Antibody variants against ribosomal protein S8

The target is 30S ribosomal protein S8 from Halobacteriales: MDDQAIKNEIVYAMVRKRITGGNKKQVTTIVGMPLPSHLEGRGKALIDDLVQDGVVERYGGGHRANVRLSSLDAGVAYLRANDGEVPFGFE

The starting antibody Fv, numbered sequentially along each chain, is: VH: QITLKESGPTLVKPTQTLTLTCTFSGFSPSTKRRRDSWIRQPPGKALEWLALITYYGIAHNNPSLKSRLTVTKDTSKNQVVLTMTNMDPVDTATYYCARIEGIPAFNYWGQGTLVTVSS VL: DIQMTQSPSSLSTSVGDRVTITCRASQGIDRFLAWYQQKPGKAPKLLIYEASYLYSGVASRFSGSGSGTDFTFTISSLQPEDVATYFCQQDDDYPTTFGQGTKLEIK

Folding the sequences together gives this model.
Amino acid sequence: MDDQAIKNEIVYAMVRKRITGGNKKQVTTIVGMPLPSHLEGRGKALIDDLVQDGVVERYGGGHRANVRLSSLDAGVAYLRANDGEVPFGFE
Amino acid sequence: QITLKESGPTLVKPTQTLTLTCTFSGFSPSTKRRRDSWIRQPPGKALEWLALITYYGIAHNNPSLKSRLTVTKDTSKNQVVLTMTNMDPVDTATYYCARIEGIPAFNYWGQGTLVTVSS
Amino acid sequence: DIQMTQSPSSLSTSVGDRVTITCRASQGIDRFLAWYQQKPGKAPKLLIYEASYLYSGVASRFSGSGSGTDFTFTISSLQPEDVATYFCQQDDDYPTTFGQGTKLEIK
């Protein structure tokens, strides 16, 4: 299983559900939406990569940190740059 | 135009493993990534989603069926394969493969194959 | 799992009548809902996606509306070829789930 594929699925779900601005979600919710249960742990770890890349922003600390996209445009650009599917309506 | 066709056994005995293959043929005008799914329908009942596999090969299984399901794909053969273990008479249904491509809904369906589980 | 409840379960009406079928989700699903038509012995056929977008090649008498938990499917003027069972399907969360269907018949 390719880490880039997992990151693309996370960003896809965040763009599709407009997780940006005032709309923040716990990391566990964000990885649970697009990923099967056996990939959720890896997905949580890859959130750190997405934060380092600047496409995702983390709010709060500890076990209950919330995340959002930096912007919808950043999420779409990330998907295009990484051969990811862009959600309907964002082309 | 793309077409989907399910193939595999139509009669299996209880406890046996069912293997179904969906073969995709024809030209798809979209270069977008696609998601392929298995969906079943017991006679006279609602559709039940079984499993889905993404373009990158991430597989999702319906949790109500626990670990009974495996979905894989072979892009070189344009095939998606469902394996379902420990079949029971309640699993008797028409099994469809379906594709999401270009829009966020199942826009392509196979004709379906009736699988009967009986002694 | 998100439960989809359709109403009515069956409907018998006349050619030319307006048909309305509703679908209710057990939790908010935004606009992530599709409608399908299924005739006996055939696979489902997509009619509406994202609650209100008409799929290519589908007659304009079909329409959909709603968001959140309450959705409506309408046939503006029933035609003989519309005799079928109609299903809603949510695409908000795994597992994707279908309504039990509405069987539509002509008097």

All structures and binding outcomes here come from a predictive model, not from measurement.

1. What does H:G57A/L:F32Y do, with H: marking the heavy chain, L: the light, and target residues unprefixed? It is expected to hurt, so the start remains the current lead. L:Tyr32 gains a hydrogen bond to the Arg16 backbone but loses the phenylalanine's packing against Lys17. H:Ala57, like the glycine, only grazes Met1, while neighbouring H:Ile58 loses Ala5 and Ile6. Either change could be responsible.

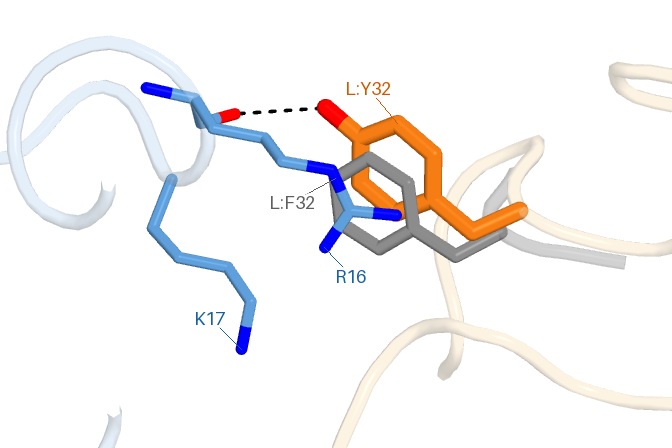
L:F32Y beside Arg16 and Lys17, with the old side chain gray, the new one orange and target residues blue. The close-ups each come from a single predicted structure, whose polar contacts are dashed; the discussion ignores those that don't recur across predictions.

2. How does H:Y56E fare? Predicted affinity increases, making this the current lead. The tyrosine in CDR-H2 lay against Ala5 and Asn8 and bonded to the Asp83 backbone, whereas glutamate keeps only Ala5. These contacts do not explain the gain.

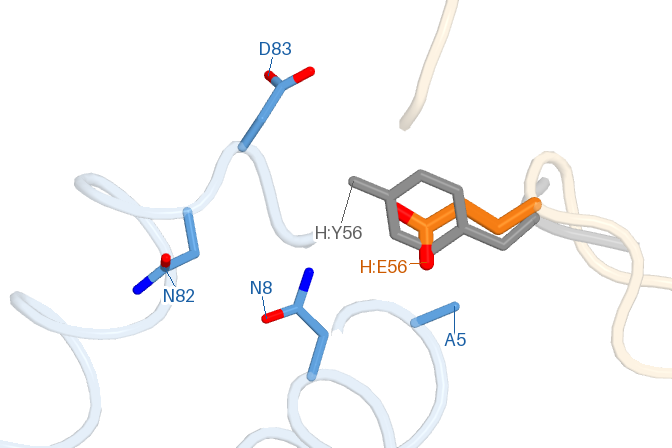
H:Y56E near Ala5, Asn8 and Asp83.

3. What about L:Y94R, in CDR-L3? The modelled interface deteriorates, and the tyrosine stays. It only brushes Met33 and Pro34, while arginine hydrogen-bonds to both backbones. Those bonds may not repay the cost of confining a flexible, charged side chain.

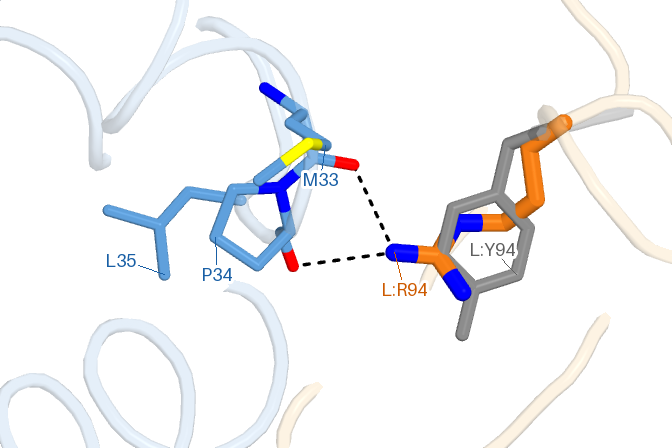
L:Y94R beside Met33 and Pro34.

4. What happens with L:D91W/L:D92Q? The pair is predicted to diminish binding greatly and is dropped. L:Asp91 formed a salt bridge with Arg16, and L:Asp92 another with Lys17. The neutral replacements keep the backbone hydrogen bonds but lose both bridges, and laying tryptophan against Arg16 apparently cannot compensate.

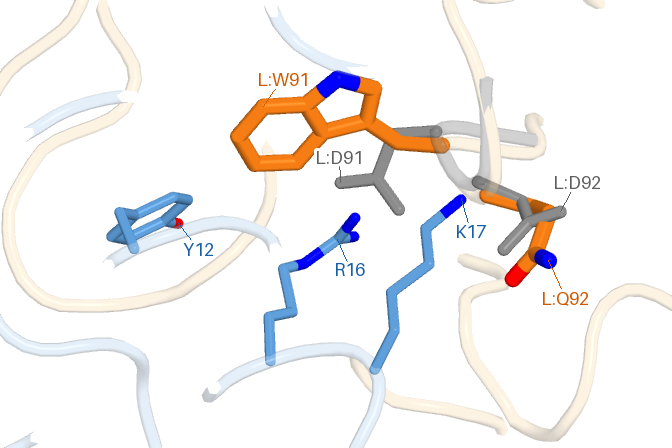
L:D91W/L:D92Q with Tyr12, Arg16 and Lys17.

5. And L:F32Y/L:D91N? Predicted affinity decreases sharply, so neither is kept. Asparagine is about the size of aspartate and retains the backbone bond to Arg16, but has no charge for the salt bridge. L:Tyr32 again gives up Lys17, so both changes may contribute.

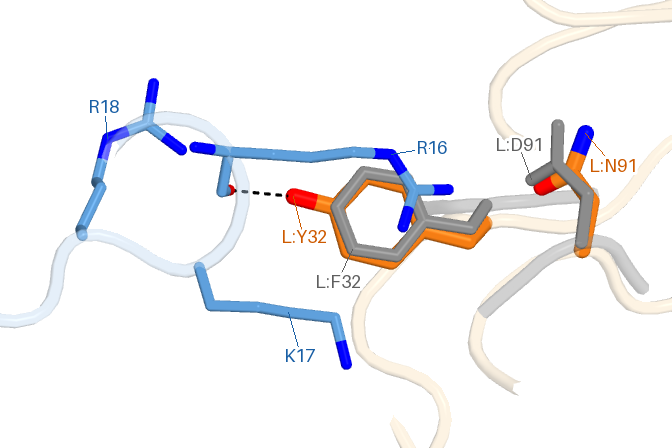
L:F32Y/L:D91N beside Arg16 and Lys17.

6. Where does H:E56Q/L:T96Y take us? The modelled interface improves, and both changes enter the current lead. Glutamate touched only Ala5; glutamine also lies against Asn8 and Glu9 and hydrogen-bonds to Asn8. Nearby, H:Thr54 bonds to Glu9 and H:Tyr55 to Asp83. A neutral amide plausibly suits this acidic patch, although L:Tyr96, which makes no lasting target contact, could contribute indirectly.

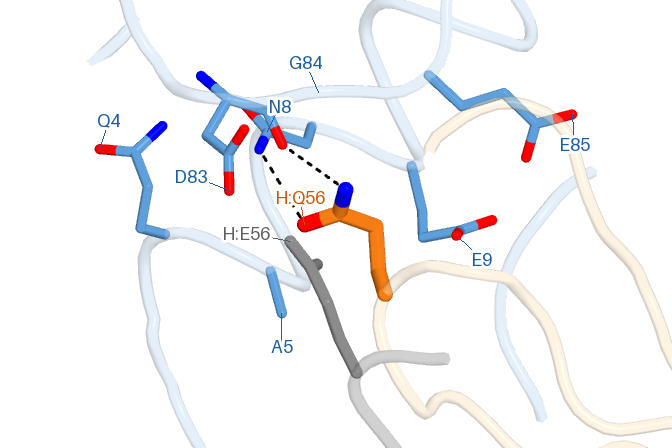
H:E56Q among Ala5, Asn8 and Glu9.

7. What would you expect from H:Y55R/L:F32W? It is predicted to diminish binding severely and is set aside. H:Arg55 turns a hydrogen bond with Asp83 into a salt bridge, but H:Thr54 loses Glu9, and L:Trp32 holds Arg16 without Lys17. The new charge pair seems too little to offset these losses.

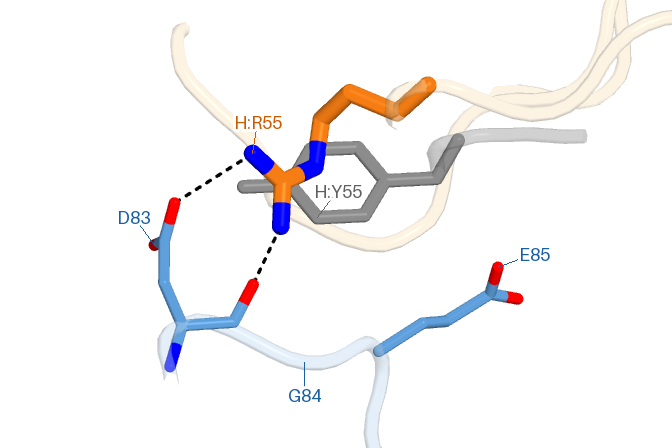
H:Y55R near Asp83, Gly84 and Glu85.

8. How about H:K32Y/H:Y55A? Predicted affinity is about the same, and the current lead stands. H:Tyr32 exchanges the lysine's salt bridge with Asp83 for packing against Glu85 and a bond to the Val86 backbone. H:Ala55 cannot keep the old hydrogen bond to Asp83. Gains and losses may cancel.

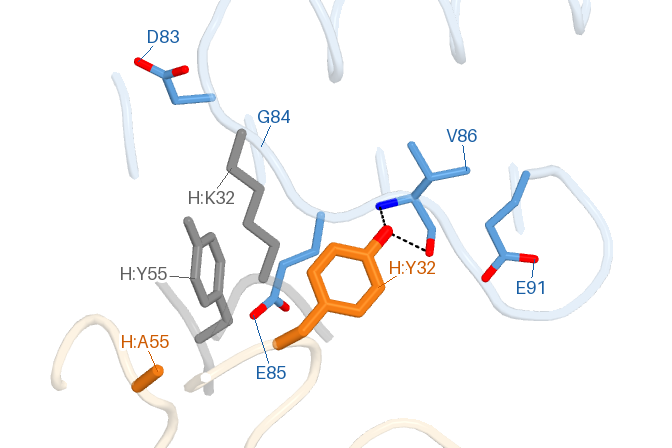
H:K32Y/H:Y55A with Asp83, Glu85 and Val86.

9. What follows from H:I58Y alone? The modelled interface deteriorates badly, so isoleucine stays. It sits against Met1, Glu9, Pro36 and Leu39; tyrosine swaps Pro36 for Leu35, while H:Thr54 and H:Tyr55 lose their bonds to Glu9 and Asp83. The larger ring probably displaces the loop from this mostly nonpolar patch.

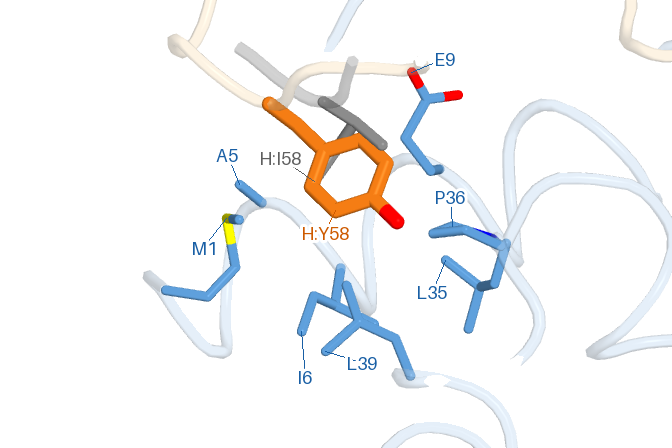
H:I58Y among Met1, Glu9, Leu35, Pro36 and Leu39.

10. What does H:P104F/L:D92E bring? It is expected to hurt a great deal and goes no further. The CDR-H3 proline rested against Phe88, but phenylalanine finds no stable contact. L:Glu92 preserves the salt bridge with Lys17, making the proline's loss the likelier cause, though this step does not isolate it.

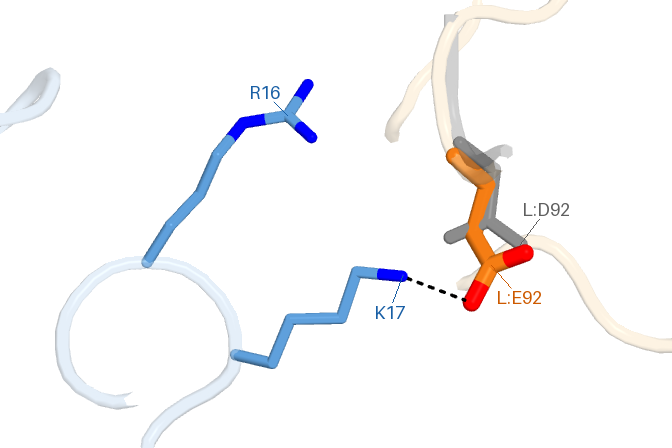
L:D92E beside Arg16 and Lys17.

11. How does H:Y55I/L:Y94P turn out? Predicted affinity decreases steeply, and both tyrosines remain. H:Ile55 has no hydroxyl to offer Asp83, and L:Pro94 loses a faint contact with Met33. Proline might also distort the loop carrying L:Asp91 and L:Asp92, but the two effects cannot be separated.

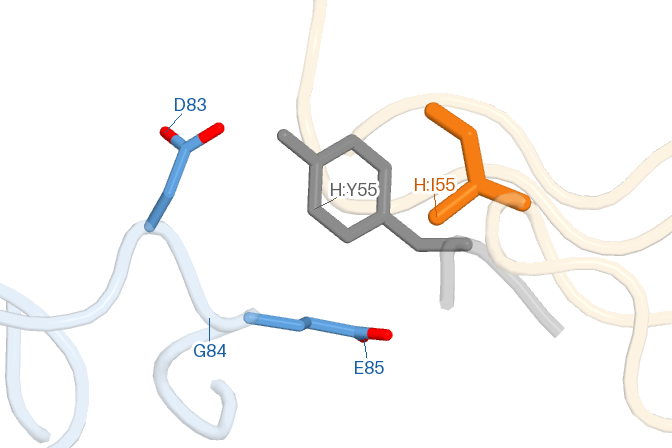
H:Y55I near Asp83, Gly84 and Glu85.

12. What of H:R33T, in CDR-H1? The modelled interface is about as good as before, and the change is not adopted. Arginine bonded to the Val86 and Pro87 backbones and formed a salt bridge with Glu91. Threonine touches Glu85 and hydrogen-bonds to Glu91, apparently a fair exchange.

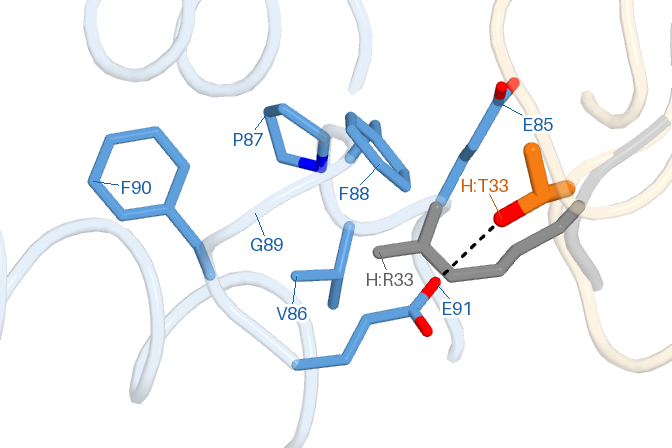
H:R33T with Glu85, Val86, Pro87 and Glu91.

13. What is the effect of L:D91G? Glycine is predicted to diminish binding greatly, so aspartate is retained. The backbone bond to Arg16 survives, but the salt bridge disappears. Added flexibility may matter too, yet all three replacements at this position lose the bridge, which points to the charge.

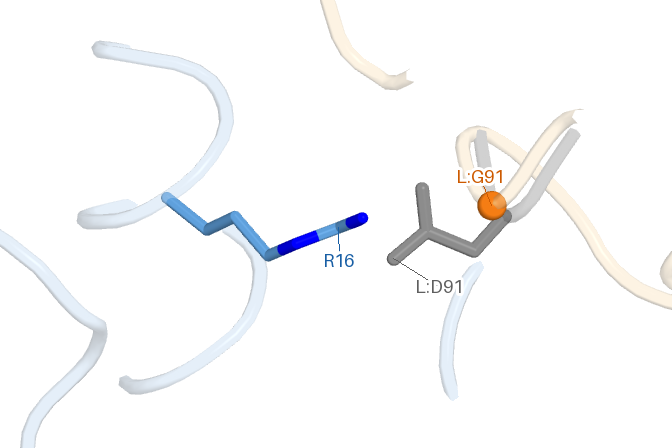
L:D91G beside Arg16.

14. Which way does H:Q56Y/H:I58F go? The modelled interface deteriorates, leaving the current lead in place. H:Phe58 reaches Ala5 and Ile6 while leaving Met1, and H:Tyr56 loses the glutamine's bond to Asn8. H:Thr54 and H:Tyr55 also lose hydrogen bonds, suggesting that the two rings together crowd the loop.

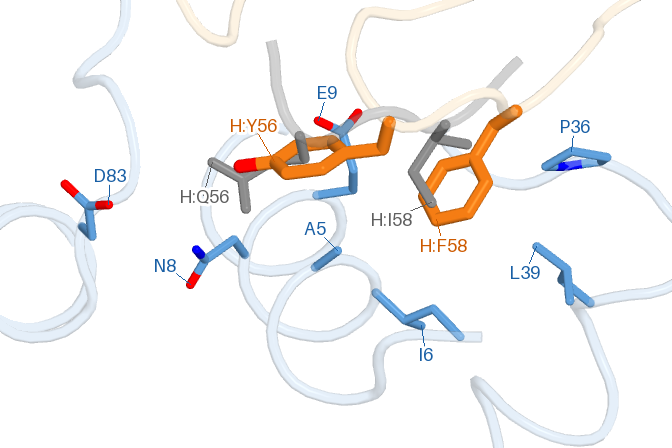
H:Q56Y/H:I58F among Ala5, Ile6, Asn8 and Glu9.

15. And H:Q56I by itself? It is expected to hurt substantially, and glutamine stays. Isoleucine still touches Ala5 and Glu9, but its side chain cannot hydrogen-bond to Asn8, and the neighbouring bonds to Glu9 and Asp83 vanish. A branched, wholly nonpolar residue seems ill suited here.

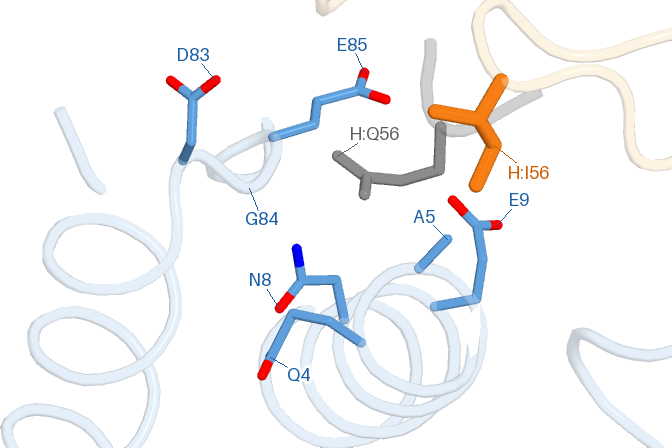
H:Q56I near Ala5, Asn8 and Glu9.

16. What comes of H:R33V/H:Q56Y? Predicted affinity hardly moves, so the current lead is unchanged. H:Val33 gives up the arginine's polar contacts, and H:Tyr56 lies against Ala5, Asn8 and Gly84 without bonding to Asn8. A new bond from the H:Arg34 backbone to Glu85 may compensate; neither replaced side chain appears indispensable.

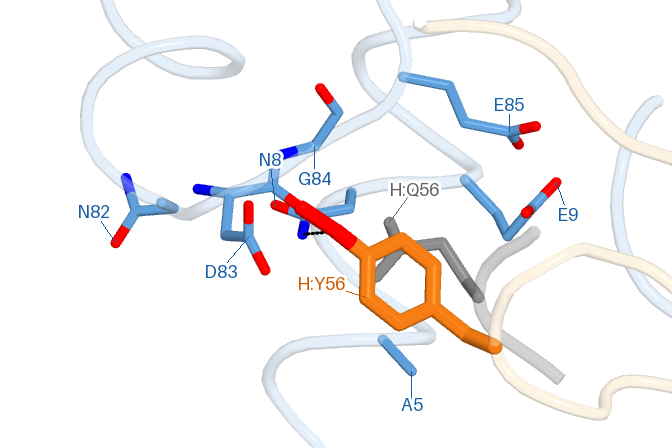
H:Q56Y with Ala5, Asn8 and Gly84.

17. How does H:Q56Y/H:P104S compare? Predicted affinity decreases, and the pair is discarded. H:Tyr56 trades the Asn8 bond for bonds to the Asp83 and Gly84 backbones, while H:Ser104 only skims Phe88. Since this tyrosine was tolerated in the previous step, lost proline packing is a plausible but unproven cause.

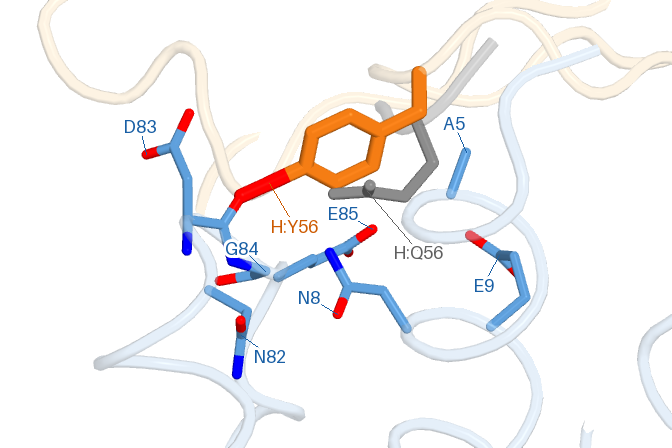
H:Q56Y with Ala5, Asp83 and Gly84.

18. What happens with H:R34H/H:H60N? The pair is predicted to boost binding and joins the current lead. H:His34 loses a marginal contact with Glu85. H:Asn60 keeps the histidine's bond to the Pro34 backbone without its packing against Leu35 and Pro36. Meanwhile H:Arg33 gains a salt bridge with Asp83 and a bond to the Gly84 backbone, and H:Tyr55 shifts to the Asp83 backbone, although H:Thr54 loses Glu9. The benefit may lie in this rearrangement, and neither change can claim it alone.

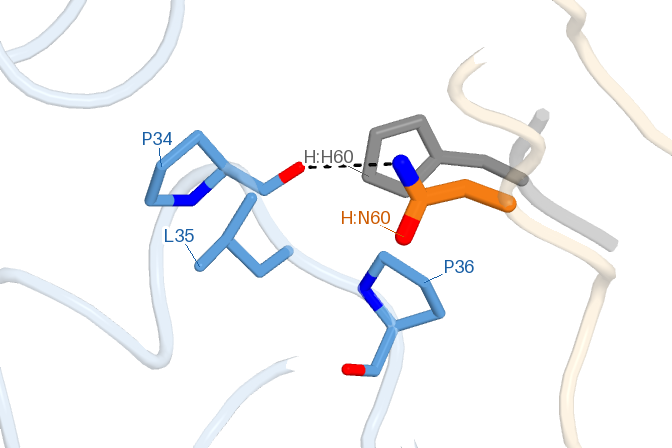
H:H60N beside Pro34, Leu35 and Pro36.

The best design overall carries H:R34H/H:Y56Q/H:H60N/L:T96Y. Its interface is modelled with confidence, and it is predicted to bind far better than the start: VH: QITLKESGPTLVKPTQTLTLTCTFSGFSPSTKRHRDSWIRQPPGKALEWLALITYQGIANNNPSLKSRLTVTKDTSKNQVVLTMTNMDPVDTATYYCARIEGIPAFNYWGQGTLVTVSS VL: DIQMTQSPSSLSTSVGDRVTITCRASQGIDRFLAWYQQKPGKAPKLLIYEASYLYSGVASRFSGSGSGTDFTFTISSLQPEDVATYFCQQDDDYPYTFGQGTKLEIK

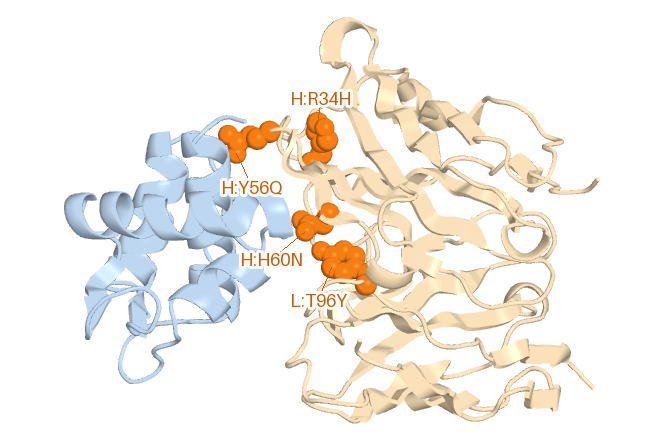
The whole final complex, with the target pale blue, the binder pale orange and side chains that differ from the start as orange spheres.

So what does this target want? On the light chain, the predictions favor acids facing Arg16 and Lys17, most clearly L:Asp91, with L:Asp92 beside it. L:Phe32 covers both basic residues, whereas tyrosine and tryptophan lose Lys17. They also favor L:Tyr94 against Pro34, and compact H:Pro104 against Phe88, joined by L:Tyr49, L:Glu50 and L:Tyr53.

Elsewhere on the heavy chain, they favor aliphatic H:Ile58 against Met1, Ala5 and Ile6, and a side chain with a polar group at H:56, such as glutamine. H:Arg35 pairs with Glu9 and Glu85, while H:Tyr55 and H:Asn60 hydrogen-bond to the target backbone; H:33 is more permissive. The predictions argue against removing the charge at L:91, placing a ring at H:58, or using isoleucine at H:56 or arginine at L:94, and more tentatively against replacing H:Pro104.